Side-chain substitutions in a minibinder against TraI

The site considered here, on the TraI protein from Pseudomonadaceae, mixes aromatic and aliphatic side chains with arginines, lysine and glutamines. A binder has to cover the nonpolar surface without leaving the nearby charged and polar groups deprived of both water and partners.

The target sequence, which may be one domain of the protein, is: MKFSTVAFSLLFILSAHSALAASQETAVSADEAMAEIKQKARETPTADMSDDKRAELTKQQLMSEAGHNYGVQLGRYNHWLALIDAMDRTAIKLDQAFPFGRLYLRNGTLQPPILDAGEDYRSIEDEGRLRRLVKQNYRTLVQARFKNAPMTWRDFMLPDDLAKPPLPRETMLPQNSTQTELWDRAMRSGMEQGRQMARDECDLRTEALQRAFRGLLLYRFLARQGMVEPPKVIERKPGEVITNQKGDELLVGVQEEVISQDAYFVAEPGRWKPIDYGFVEPGERR

The starting sequence of the 89-residue binder is: SFKEWLSRLVNNPNFSQQEVRLLIMAYMVADFVEKMGKEASDKLFDLAEKGVNGEVTFEQAKKALKKILEKYGFESFLEIYAGEDFPFD

All structures and binding effects are computed predictions, not measurements, and may be mistaken. Each design is made from and compared with the parent sequence, meaning the best one so far.

R21P/F74T is far inferior to the starting sequence by the score. In the parent, binder Arg21 in helix 2 hydrogen-bonds to target Gln96, and binder Phe74 in helix 5 rests against target Phe221. The variant cannot be placed reliably. Proline may disrupt the helix and threonine may cover too little of the aromatic ring, but their effects cannot be separated.

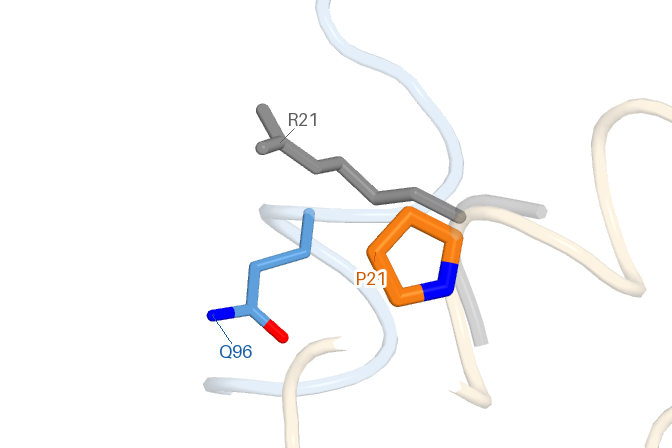
R21P beside target Gln96, with the old side chain in gray, the new one in orange and target residues in blue. Here and below, any dashes link polar atoms that lie close in one sampled model; only those that persist from model to model count as bonds in the text.

F2Y/E75D is also far inferior by the score. Binder Phe2 in helix 1 lies against target Phe98, Thr206 and Gln210, whereas binder Glu75 in helix 5 has no lasting contact. The added hydroxyl may be hard to accommodate, although no dependable model of the complex emerges and E75D could contribute.

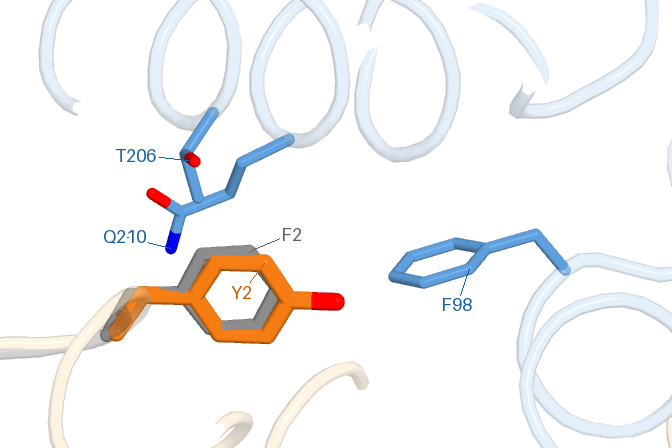
F2Y with target Phe98, Thr206 and Gln210, the variant superimposed on the parent's pose.

Pairing the same tyrosine differently, F2Y/S76G gives an inferior score. Binder Ser76 in helix 5 originally touches target Arg224, and glycine could give up that contact and loosen the helix. The variant's position is again uncertain. The shared tyrosine is a reasonable suspect, but neither design tests it alone.

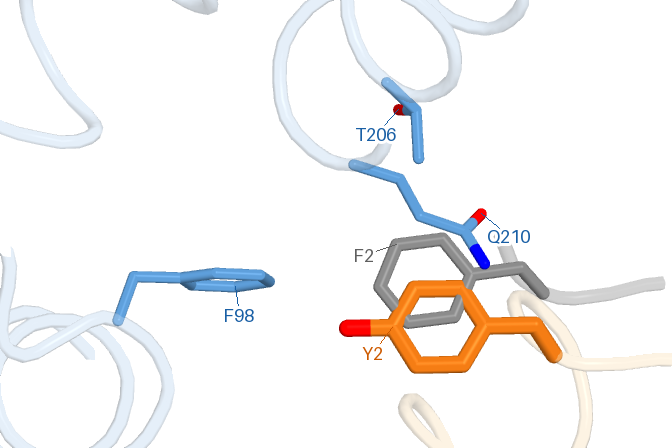
F2Y among target Phe98, Thr206 and Gln210.

E79D leaves the score about level and is not carried forward. Binder Glu79 in helix 5 forms a salt bridge with target Arg224, which the shorter aspartate does not maintain. The pair therefore seems to add little, as is common when water competes for charged groups.

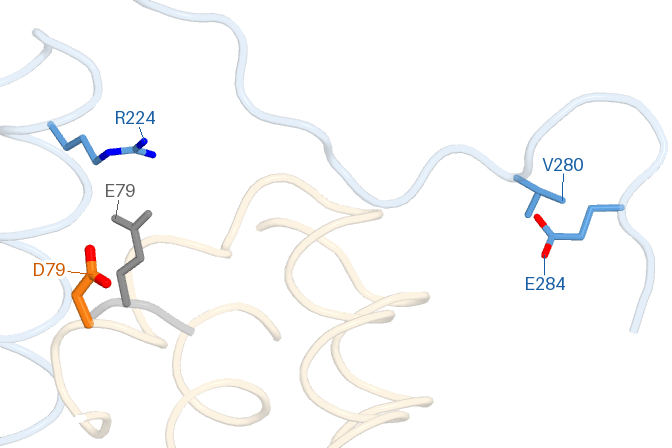
E79D with target Arg224, Val280 and Glu284.

By the score, S76K/I80P is far inferior. In the parent, binder Ser76 touches target Arg224, and the backbone of binder Ile80 hydrogen-bonds to target Arg102. Lysine could repel the nearby arginine, and proline could distort helix 5. With no trustworthy arrangement for the variant, both explanations remain conjecture.

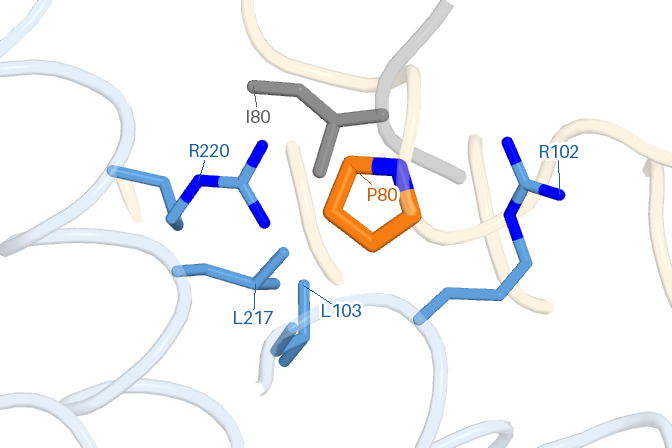
I80P with target Arg102, Leu103, Leu217 and Arg220, the variant overlaid on the parent's pose.

The single substitution F2N is inferior by the score. Binder Asn2 keeps none of the phenylalanine's packing against target Phe98, Thr206 and Gln210. Further away, binder Phe15 and Arg21 lose their hydrogen bonds to target Lys93 and Gln96, respectively, and binder Tyr81 leaves target Phe213. A new salt bridge from binder Glu79 to target Arg220 apparently does not compensate. A hydrophobic residue at position 2 may thus help seat the whole binder.

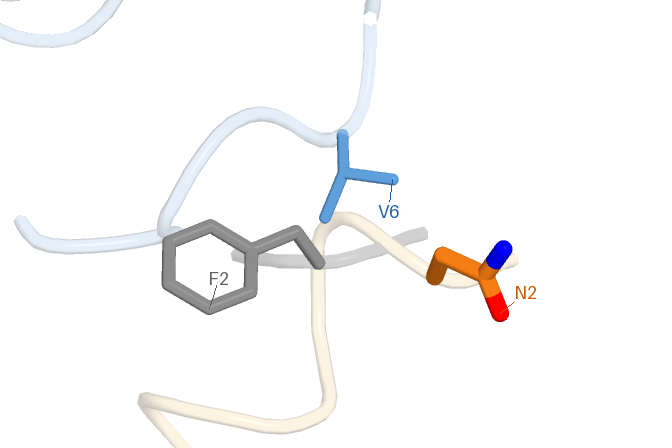
F2N with target Val6, the parent binder superimposed on the new pose.

Y27E proves far inferior by the score. Binder Tyr27 in helix 2 only grazes target Gln210, and the variant has no reliable placement, so the contacts do not explain so large a decline. The ring may support the binder's own fold, or a charge may be poorly tolerated here.

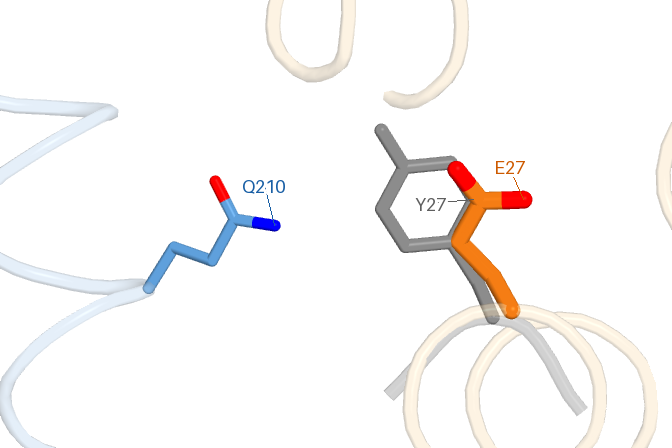
Y27E beside target Gln210.

K71R/Y81H scores as inferior to the parent sequence. Binder Tyr81 in helix 5 hydrogen-bonds to the backbone of target Ala97 and contacts target Pro99, Phe213 and Leu217. Histidine loses the Ala97 and Leu217 interactions, while its backbone gains a hydrogen bond to target Arg102. Binder Gln17 also leaves target Ile92, and binder Arg21 loses its bond to target Gln96. Position 71 in binder helix 4, previously free of the target, now brushes target Arg285. Reduced nonpolar coverage by the smaller ring is a plausible cause, though it is not isolated.

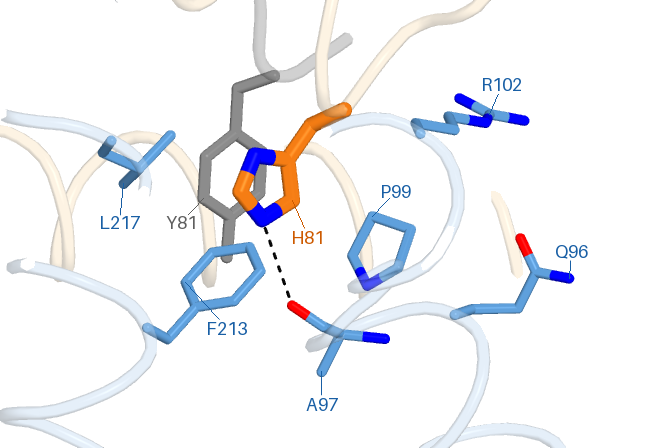
Y81H with target Gln96, Ala97, Pro99, Arg102, Phe213 and Leu217.

For F2P/R21E, the score is far inferior. Proline removes the binder ring that meets target Phe98, and glutamate reverses the charge of the residue that bonds to target Gln96. Either could be harmful, and the modelled complex is too uncertain to distinguish them.

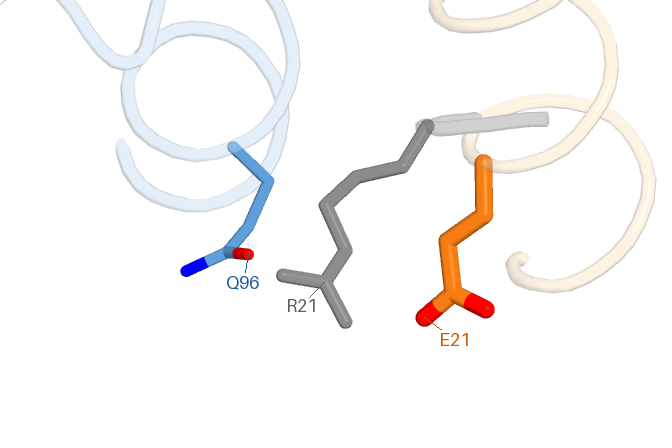
R21E beside target Gln96, the variant placed on the parent's pose.

G37N/G83M is far superior by the score and becomes the parent sequence. Both positions lie in binder loops. Gly37 has no persistent contact, Gly83 only skims target Arg102, and neither replacement engages the target steadily. New packing appears elsewhere, with binder Met28, Ile80 and Ala82 meeting target Gln210, Arg224 and Arg102, respectively. Replacing flexible glycines may settle the loops and adjoining helices, but neither substitution can be credited alone.

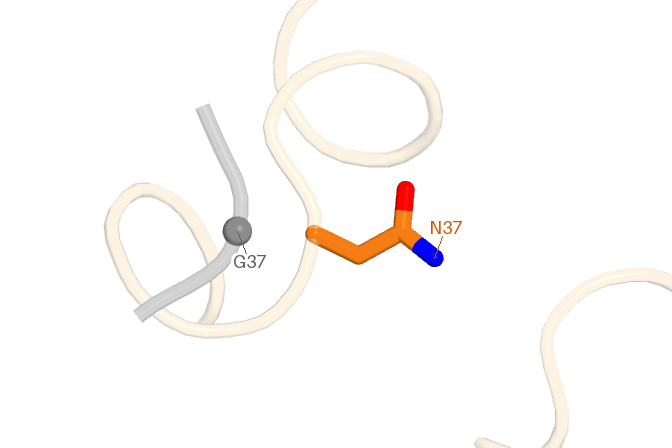
G37N, with no target residue near enough to be drawn.

Y81F is comparable to the new parent by the score and is not retained. In this parent, binder Tyr81 contacts target Phe213 and Leu217 without its earlier hydrogen bond, and phenylalanine preserves that packing. The hydroxyl appears dispensable here. A salt bridge from binder Glu84 to target Arg102 disappears without evident cost.

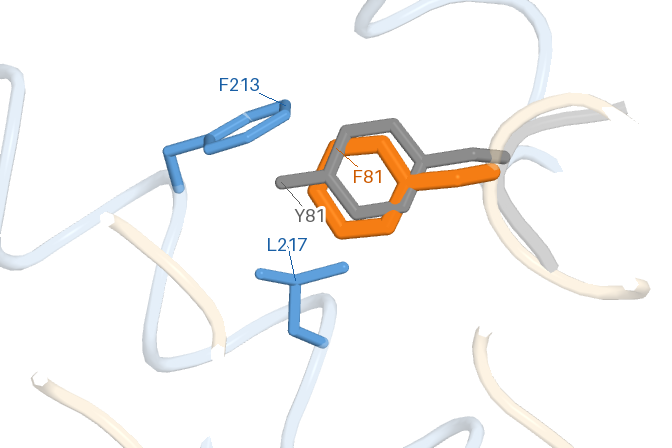
Y81F with target Phe213 and Leu217.

With F15E the score is essentially unchanged, and the parent stays. This binder loop residue hydrogen-bonds to target Lys93 through its backbone in both versions, which may explain why so different a side chain is tolerated. Binder Met28 gains contact with target Leu217 and binder Lys35 forms a salt bridge with target Glu119, with no net benefit.

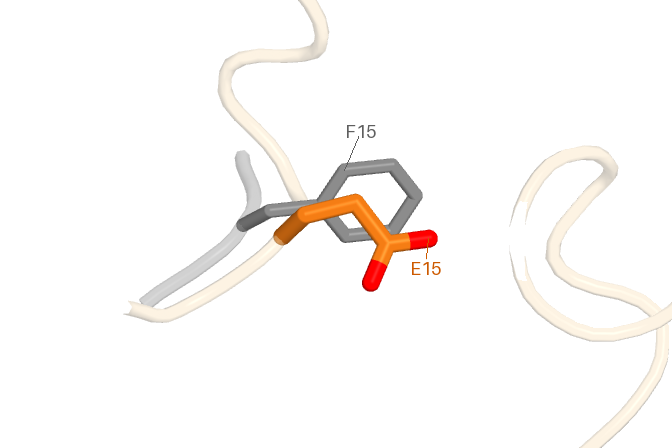
F15E, with no target residue within drawing range.

F2L/F77L scores about the same as the parent and is set aside. Binder Leu2 retains target Phe98 but releases Thr206 and Gln210, while Leu77 in binder helix 5 adds target Leu217 to the existing Phe221 contact. The binder shifts, its Leu6, Met28 and Phe32 reaching target Leu94, Phe98 and Leu217, respectively. Meanwhile, binder Phe15 loses its bond to target Lys93, and binder Gln17 leaves target Ile92 and Gln96. Gains and losses seem to balance, perhaps because leucine, unlike asparagine, keeps position 2 hydrophobic.

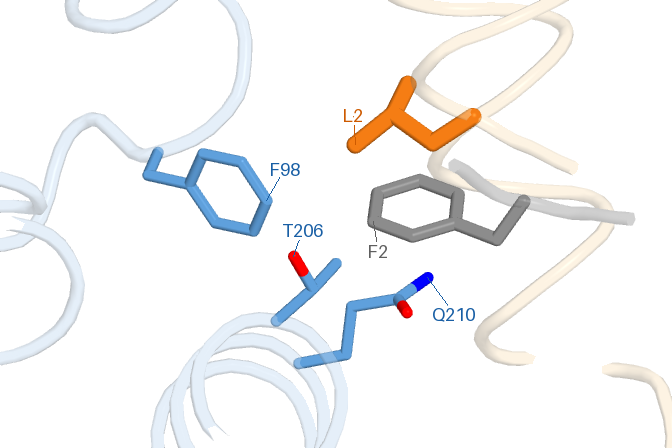
F2L with target Phe98, Thr206 and Gln210.

F15L/I24G is superior by the score, and both substitutions are carried forward. Binder Leu15 keeps the backbone bond to target Lys93, while Gly24 in helix 2 gives up the isoleucine's contact with target Ala97. Binder Leu6 and Phe32 gain packing with target Leu94 and Leu217, and binder Lys35 pairs with target Glu119. Binder Lys3, Met28 and Glu84 lose interactions with target Cys202, Arg214 and Arg102, respectively. Removing bulk may let the helices settle differently, although the contacts offer no clear explanation and neither substitution is tested alone.

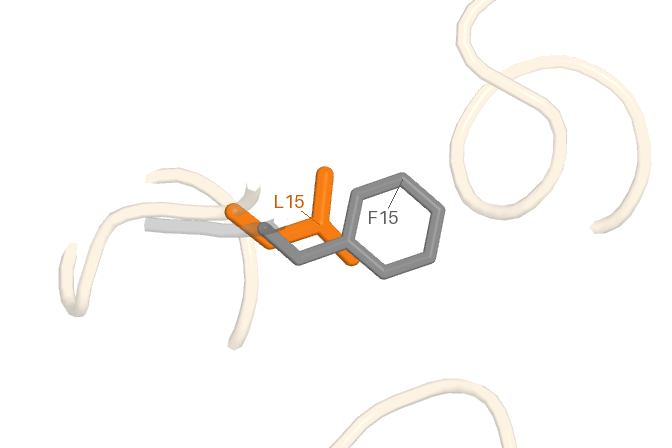
F15L, with no target residue close enough to show.

F32V is superior to that parent by the score and is kept. Binder Phe32 in helix 2 contacts target Leu217, Leu218 and Phe221, whereas valine keeps both leucines and exchanges Phe221 for Arg214. Binder Met28 moves from target Gln210 to Phe98 and Arg214, and binder Lys35 trades its salt bridge with target Glu119 for a hydrogen bond to the backbone of target Ala117. A compact nonpolar side chain plausibly lets helix 2 fit this surface more closely.

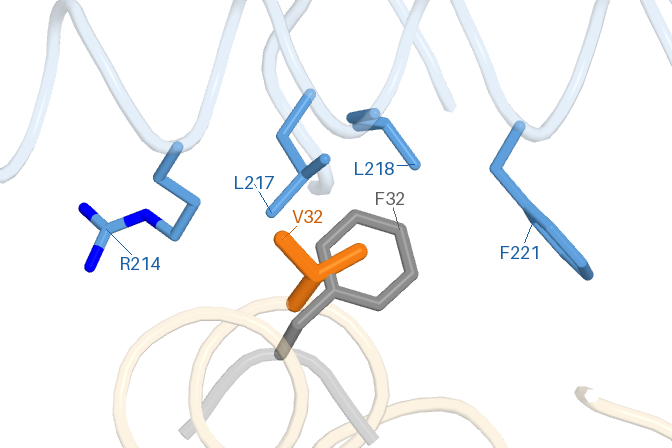
F32V with target Arg214, Leu217, Leu218 and Phe221.

The best design overall, F15L/I24G/F32V/G37N/G83M, is far superior to the start by the score and has a confidently predicted interface. Its sequence is: SFKEWLSRLVNNPNLSQQEVRLLGMAYMVADVVEKMNKEASDKLFDLAEKGVNGEVTFEQAKKALKKILEKYGFESFLEIYAMEDFPFD

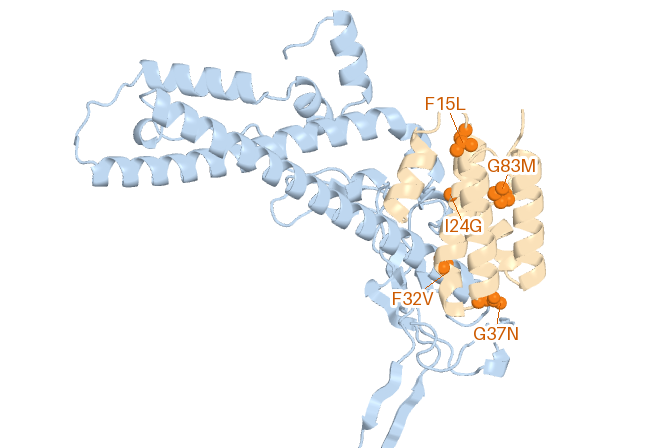
The whole final complex, with the target in pale blue, the binder in pale orange and side chains that differ from the start as orange spheres.

The predictions favor a nonpolar face spread over three binder helices. Position 2 suits phenylalanine against target Phe98, with leucine tolerated alongside F77L. In helix 2, Met28 covers target Phe98, Phe213 and Arg214, and valine is preferred to phenylalanine at position 32, against target Leu217 and Leu218. In helix 5, Phe74, Phe77 and Ile80 gather around target Phe221, while tyrosine or phenylalanine at position 81 meets target Phe213 and Leu217.

Polar contacts border this face in the model. Binder Lys3 pairs with target Asp203, binder Asp31 with target Arg214, and binder Arg21 with target Gln96, while binder Asn37 now bonds to the backbone of target Asp276. Binder position 15 accepts varied side chains, and position 79 accepts either acid. The predictions also favor G37N/G83M and F15L/I24G as pairs. They disfavor asparagine at position 2 and glutamate at 27 and, on evidence from paired substitutions only, tyrosine at 2, histidine at 81, loss of Arg21 and proline in the contacting helices.